# Side-chain replacements in a minibinder against an ASCH domain protein

The target is an ASCH domain-containing protein from Micrococcales, and the sequence used here may be just one domain of it.

Target sequence: MMTGSPDPARLDAFWAAVRADQPDLPVERPEAWAFGATPAQADELLALVLEGTKTATASSLWDYEAAGDPLPQVGEVAIVLDGSGRPRAVLETTDVQVVPFDQVGPAHAHAEGEGDRSLEYWRRVHEAFWRTHSEDPRGFAPDMPVVCERIRVVAAPATV

Starting binder, 63 residues: RPTLEDAMARLEELAAAGRREEIGSVRIGPYTLRTREDGDRVWYLVRDAGRNRIVVVASLPRR

Predicted structure:
């Protein structure tokens, strides 16, 4: 039997519990998503966020344009799911910069927290990811505009 | 323009119809549909390719 979308009741309960401790957060439940491309990667990247290792993420501006989606705004919050779709944390976007891929620096790569946290690892992994998955027919280019976000955990309640 | 909800609905439709093998070739706007076998379960997910994000829609026993 297939379960449906992330359980709205669980998400609503999670958000209510978060707001009980932080009533200045928005009344409307924010969108919920998990990092990465697979459930195992989602669990891995979430663990890095919860332990404070991962404080940044990166996206392709070209894919935002292809989707017609607005860029993230400083101050926006989101619910982060684990690889099983359960809500685990609330993140806030604290900075947004758009930079060419080849000008993304080692501080951002270190803040993403992946692998050995080196710029070389970051470039290899993200080039491979965008060559495989980008919506834009340009795919990957060394000067492609990368949306670099800084993020912080604003809540991570123990959930059941 | 296709939405995340459109992609999730398509994934659910294919999974319910038993057309699992078709899921990996489906693209709905910026979203790609995927399955991942892991242990005794098959995971069904929508990938937002440019943002390196997923939404896990379901998991089912492999057998």

The site takes in the target's N-terminal segment (Met1 to Pro6), a stretch running through a strand and into a helix (Glu31 to Ala42), and patches around Tyr64, Ser84 and His133. Every structure below is computed, and each effect on binding is a judgment drawn from a modelled interface, with nothing measured.

The rounds form a ranked series of variants. Each is made from, and compared with, the best design so far, called the working design. At first this is the starting binder, which cannot be placed on the target with confidence.

## Round 1: M8K

Is M8K predicted to weaken or strengthen the binder's grip on the target?

Prediction: Weaken it. Lysine puts a charge in place of a nonpolar side chain in the binder's helix. Neither version has a reliable pose, so contacts cannot explain the difference. Met8 stays.

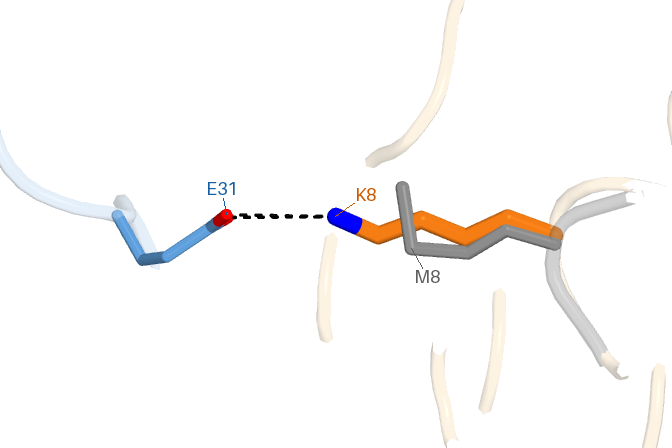
M8K near target Glu31, with the old binder laid onto the new pose; in close-ups the old side chain is gray, the new one orange and target residues blue. Dashes in these pictures mark polar contacts in a single prediction; only those that persist from model to model count as bonds in the text.

## Round 2: N52I

How does the N52I variant compare with the working design in predicted affinity?

Prediction: It falls short. Isoleucine replaces a hydrogen-bonding amide in the binder's fourth strand with a branched hydrocarbon. Placement is uncertain before and after, leaving the cause open. Asn52 is kept.

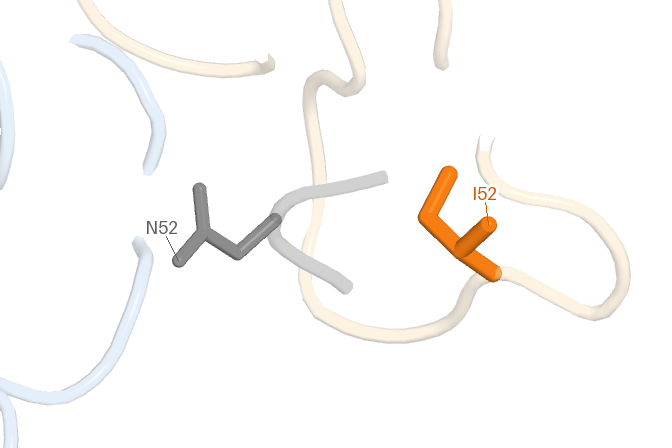
N52I, with the old binder laid onto the new pose and no target residue close enough to draw.

## Round 3: Y44H

Does Y44H push the computed affinity up or down?

Prediction: Down. Histidine gives the binder's third strand a smaller, more polar ring. That might support the fold less well, but there is no dependable pose to check for an interface effect. Tyr44 remains.

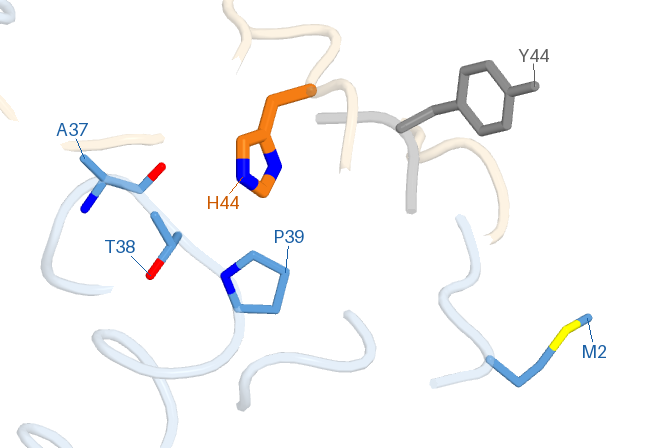
Y44H with target Met2, Ala37, Thr38 and Pro39.

## Round 4: A49S

Does A49S reduce the binder's predicted affinity?

Prediction: Yes, it seems to decrease. Serine adds a hydroxyl to a binder loop. Neither version docks convincingly, so the loss cannot be traced to a contact. Ala49 stays.

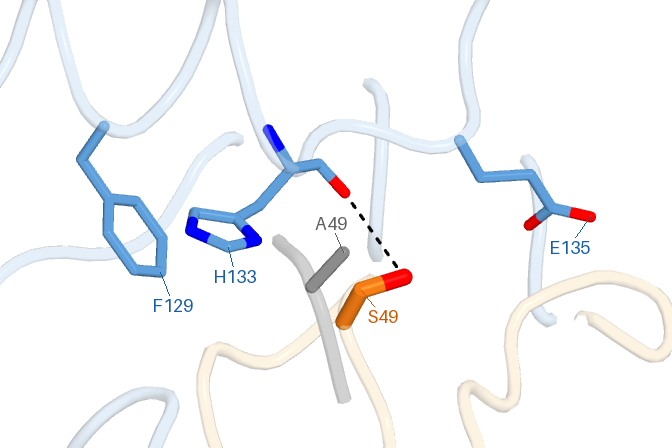
A49S with target Phe129, His133 and Glu135.

## Round 5: L60Y

Would L60Y loosen or tighten the modelled grip?

Prediction: Neither, it is essentially unchanged. The tyrosine, at the end of the binder's fourth strand, is modelled against target Met1 and Met2, whereas the leucine version has no trustworthy placement. Aromatic rings generally pair well with methionine, yet these contacts bring no clear advantage. Leu60 is retained.

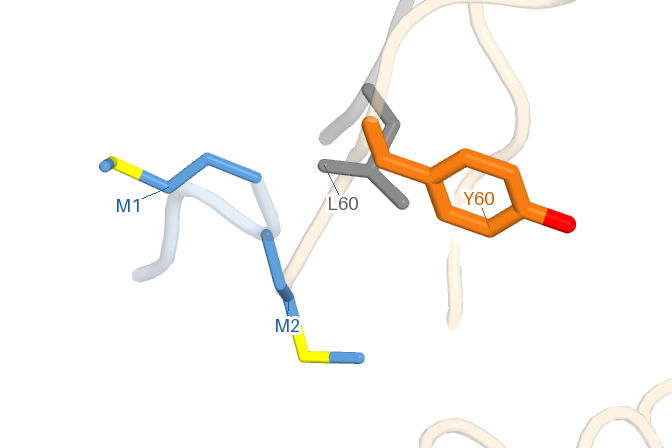
L60Y with target Met1 and Met2.

## Round 6: R27F

Where does R27F stand against the working design in expected affinity?

Prediction: Below it. The binder's first strand exchanges a positive charge for a hydrophobic ring. With both poses in doubt, no contact accounts for the result. Arg27 stays.

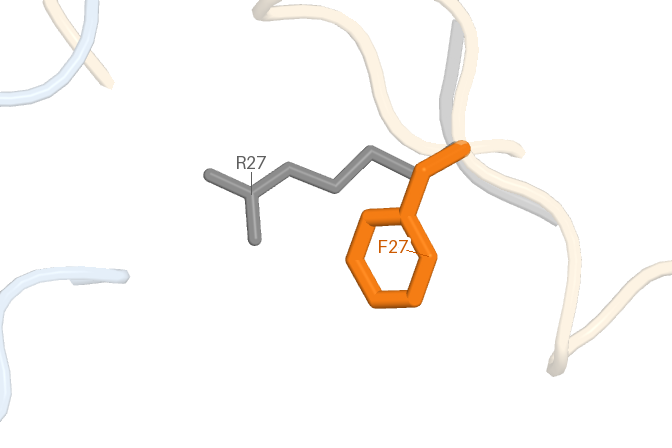
R27F, with the old binder laid onto the new pose and no target residue within drawing range.

## Round 7: D38E

Which way does D38E move the predicted affinity?

Prediction: Up. Glutamate keeps the negative charge in the binder's second strand and reaches one carbon farther. The binder now has a credible pose, but its Glu38 makes no consistent contact with the target, so the benefit may be indirect. D38E enters the working design.

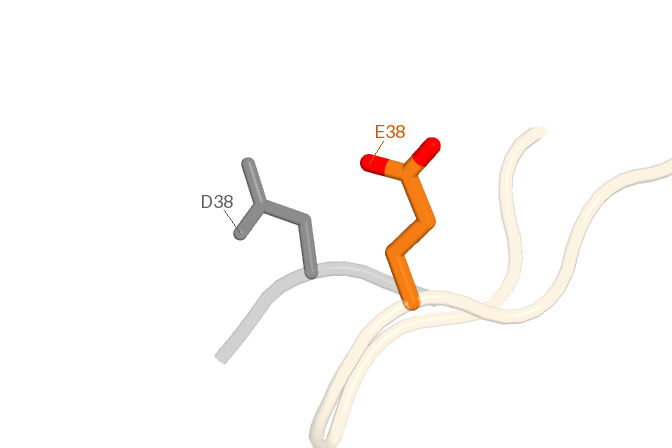
D38E, with no target residue near enough to show.

## Round 8: L11F

Does L11F lower the computed affinity?

Prediction: Yes, it appears to. Leu11, in the binder's helix, only grazes target Met2, and with phenylalanine the pose becomes unreliable. Perhaps the larger ring disturbs the packing of the helix. Leu11 is kept.

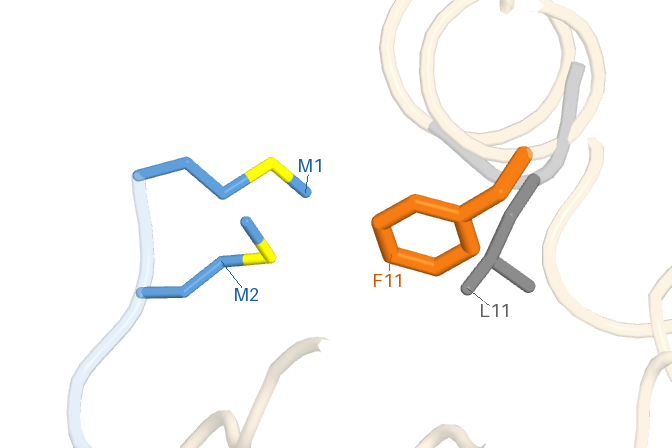
L11F with target Met1 and Met2.

## Round 9: V57Y

Is V57Y expected to weaken or strengthen the binder's hold?

Prediction: Weaken it. Val57, in the binder's fourth strand, forms a backbone hydrogen bond with target Ser5 and rests against target Ser84 and Gly85. The tyrosine variant cannot be placed with confidence. Such a close approach of backbones probably leaves too little room for a large ring. Val57 stays.

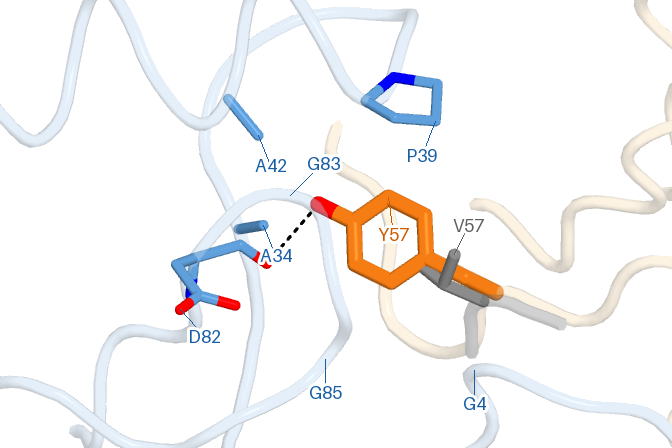
V57Y with target residues including Gly4, Ala34, Pro39, Gly83 and Gly85.

## Round 10: W43Y

How does W43Y compare with the working design in modelled affinity?

Prediction: It comes out ahead. Both rings, on the binder's third strand, lie against target Pro39, a common pairing of aromatic and proline.

Elsewhere, binder Glu38 reaches target Pro39, binder Pro30 meets target Ala67, and binder Arg27 forms a salt bridge with target Glu135. Binder Thr32 and Arg34 let go of that glutamate, and binder Val57 leaves target Ser84. The smaller ring may let the binder settle differently while still covering the proline. W43Y is carried forward.

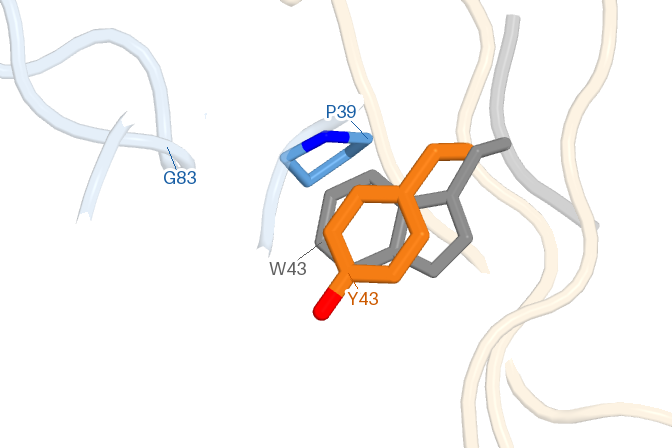
W43Y with target Pro39 and Gly83.

## Round 11: R47E

Does R47E send the predicted affinity up or down?

Prediction: Down, by a large margin. Arg47, in the binder's third strand, lies against target His133, hydrogen-bonds to its backbone and forms a salt bridge with target Glu135. With glutamate, no reliable pose remains. The likely reason is that it cannot donate that hydrogen bond and sets one negative charge against another. Arg47 stays.

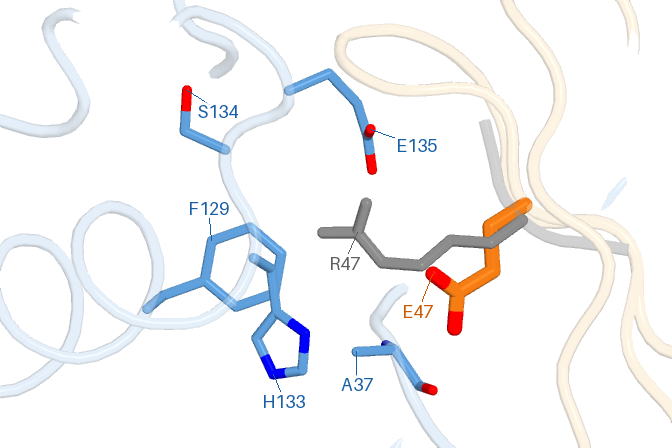
R47E, laid onto the earlier design's pose, with target Ala37, Phe129, His133, Ser134 and Glu135.

## Round 12: G50A

Does G50A reduce the expected affinity?

Prediction: No, it seems to increase. Glycine in this binder loop only brushes target Ser59, Ser60, Asp63 and Tyr64, whereas alanine sits against target Asp63 and Glu135. Binder Arg47 gains a hydrogen bond to the backbone of target Gly36 and contact with target Ala37, and binder Asn52 also meets that glycine.

Binder Asp48 moves away from the like charge of target Asp69, while binder Arg27 and Pro30 lose their round 10 contacts. The added methyl plausibly fills a small gap and stiffens the loop. G50A joins the working design.

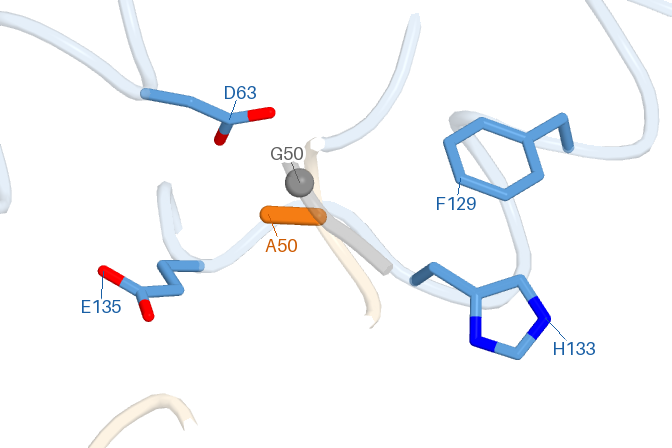
G50A, with the old binder laid onto the new pose, beside target Asp63, Phe129, His133 and Glu135.

## Round 13: L60E

Does L60E weaken or strengthen the predicted grip?

Prediction: It strengthens it. Binder Leu60 touches target Met1 and Met2, and glutamate keeps only the second. Along the same strand, binder Arg53 gains a backbone hydrogen bond with target Gly36, binder Ile54 shifts from that glycine to target Pro39, and binder Val55 takes over from its neighbor Val56 at target Pro6. Binder Arg41 loses a hydrogen bond to target Thr3.

The benefit may come from better seating of the strand, since the glutamate makes no salt bridge with the target. L60E is adopted.

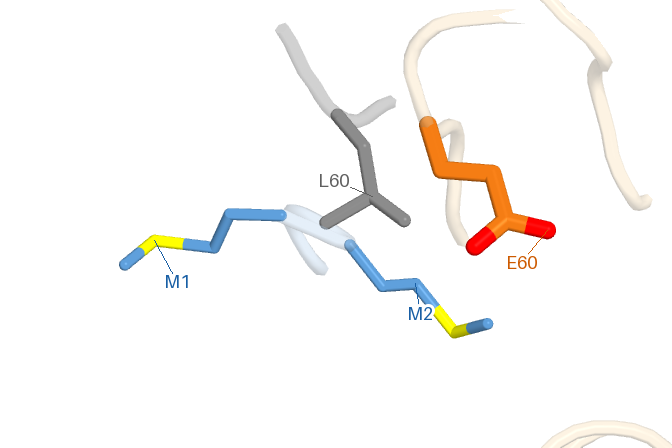
L60E with target Met1 and Met2.

## Round 14: E38Q

How does the computed affinity of E38Q compare with that of the working design?

Prediction: It falls short. Both side chains touch target Pro39 and Ala40 and hydrogen-bond to the backbone of the latter. Elsewhere, binder Ile54 gains contact with target Ala34, binder Arg53 loses its salt bridge to target Glu31, and binder Pro61 leaves target Met1.

The unchanged local contacts do not explain the loss. One possibility is that a negative charge better suits the exposed backbone NH groups at the start of the target's helix. Binder Glu38 stays.

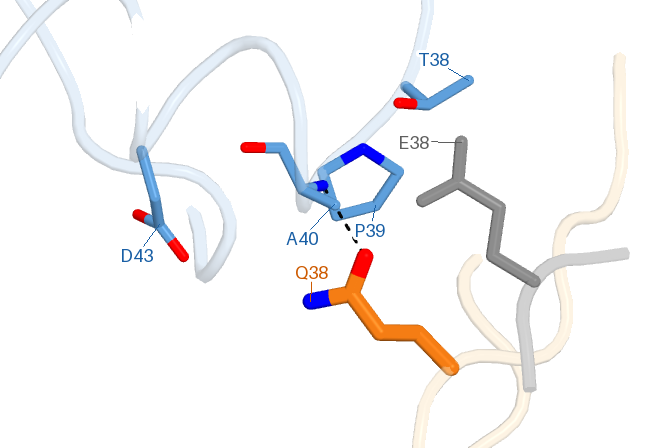
E38Q with target Thr38, Pro39, Ala40 and Asp43.

## Round 15: A50G

Does A50G push the modelled affinity up or down?

Prediction: Sharply down. Binder Ala50 rests on target Asp63, while glycine merely skims target Asp63, Tyr64, Ala67 and Asp69. Binder Asn52 trades its backbone hydrogen bond with target Gly36 for a hydrogen bond to target Asp63, and binder Glu38 loses its packing against target Ala40. New contacts with target Met2 and Pro6 do not make up the difference.

Together with round 12, this suggests that the methyl helps position the loop and the strand after it. Ala50 is kept.

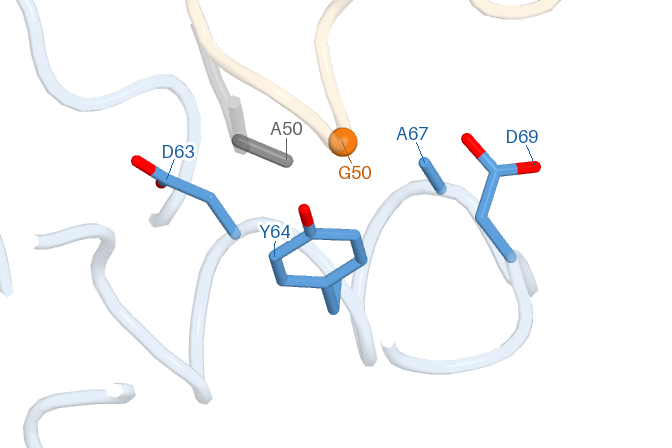
A50G with target Asp63, Tyr64, Ala67 and Asp69.

## Round 16: M8I+A15L

Does M8I+A15L cost the binder any predicted affinity?

Prediction: No, it seems to rise. Both replacements lie in the binder's helix. Ile8 gives up the contact that methionine makes with target Pro6, while Leu15, like the alanine it replaces, touches target Met2. Binder Leu4 now meets target Glu31 and binder Val56 meets target Gly83, though binder Arg53 loses its salt bridge with that glutamate.

Leucine may offer target Met2 more hydrophobic surface, but neither replacement is tested alone, so the credit cannot be divided. Both are carried forward.

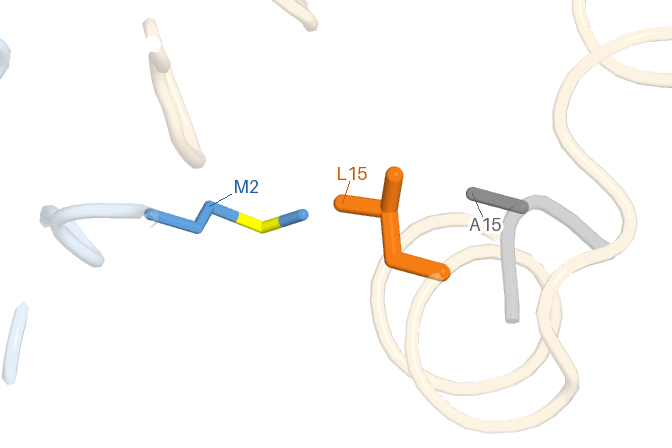
A15L with target Met2.

## Round 17: R51L

Is R51L expected to loosen or tighten the grip?

Prediction: Neither, it stays about the same. Arg51, in a binder loop, lies against target Tyr64 and forms a salt bridge with target Asp69. Leucine keeps only the tyrosine contact, which suggests that nonpolar packing can suffice here. The working design retains Arg51.

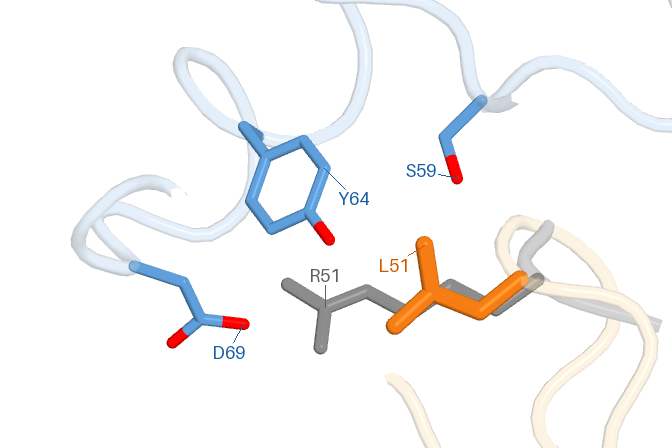
R51L with target Ser59, Tyr64 and Asp69.

## Round 18: R51E

How does R51E fare against the working design in predicted affinity?

Prediction: It falls far short. In place of binder Arg51's contacts with target Tyr64 and Asp69, there is no dependable pose at all. Since leucine is tolerated, losing the salt bridge is unlikely to be the whole cause. More probably, glutamate is repelled by the aspartate and suits the tyrosine ring poorly. Arg51 stays.

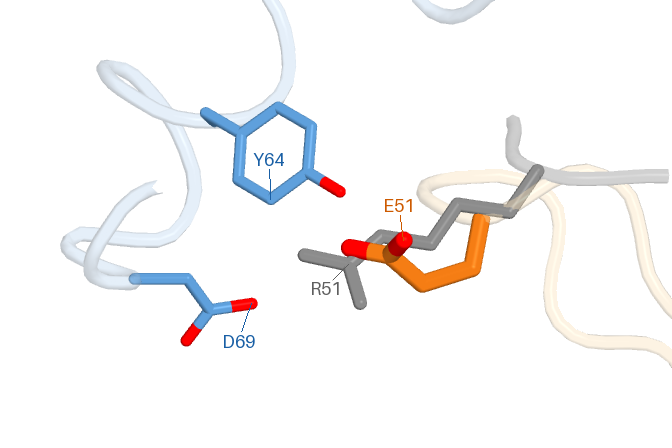
R51E, laid onto the earlier design's pose, with target Tyr64 and Asp69.

## Round 19: S59H+E60L

Does S59H+E60L move the computed affinity up or down?

Prediction: In neither direction, it seems. In the binder's fourth strand, His59 keeps the backbone hydrogen bond with target Thr3 but exchanges serine's additional hydrogen bond for packing against target Thr3 and Ser84. Binder Leu60 touches target Met2, as glutamate does.

Because round 13 favors glutamate over leucine, histidine might be offsetting a loss, but the pair cannot establish that. Neither replacement is kept.

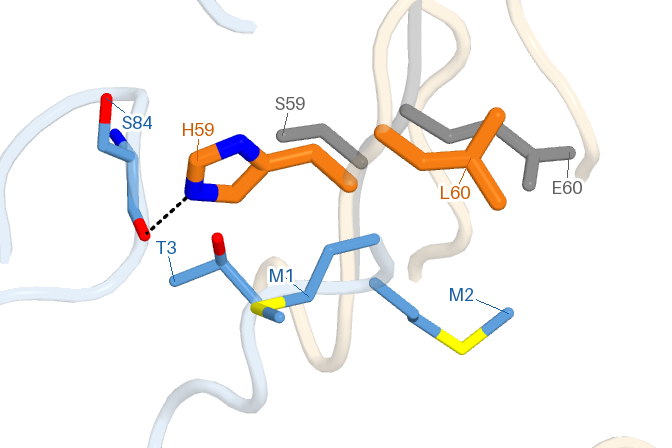
S59H+E60L with target Met1, Met2, Thr3 and Ser84.

## The final design

The best design is the round 16 variant, M8I+A15L+D38E+W43Y+G50A+L60E. It ranks far above the start, and its interface is predicted with confidence.

Final sequence: RPTLEDAIARLEELLAAGRREEIGSVRIGPYTLRTREEGDRVYYLVRDAARNRIVVVASEPRR

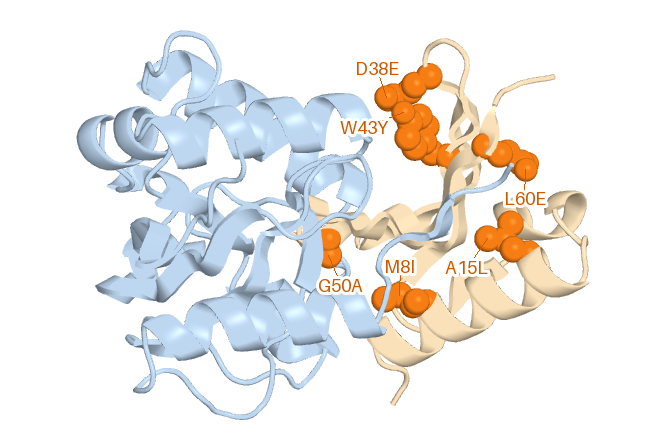
The whole final complex, with the target pale blue, the binder pale orange and side chains that differ from the start as orange spheres.

## What this target wants from a binder

The predictions favor an interface built on the binder's fourth strand. Binder Asn52, Arg53 and Ile54 pair their backbones with target Gly36 and Ala34, while binder Val57 and Ser59 do so with target Ser5 and Thr3. Branched nonpolar side chains at binder positions 54 to 56 supply packing, and compact valine is preferred to tyrosine at 57.

Around target Pro39, the models favor tyrosine over tryptophan at binder position 43, and glutamate over aspartate or glutamine at 38. Near target Met2, they favor binder Glu60, and Leu15 in combination with Ile8, but disfavor phenylalanine at 11.

Facing the target's acidic Asp63, Asp69 and Glu135, the binder is predicted to do best with arginine at 47, alanine at 50, and arginine or leucine against target Tyr64 at 51. The largest predicted losses mark what to avoid: glutamate at binder position 47 or 51, and glycine at 50.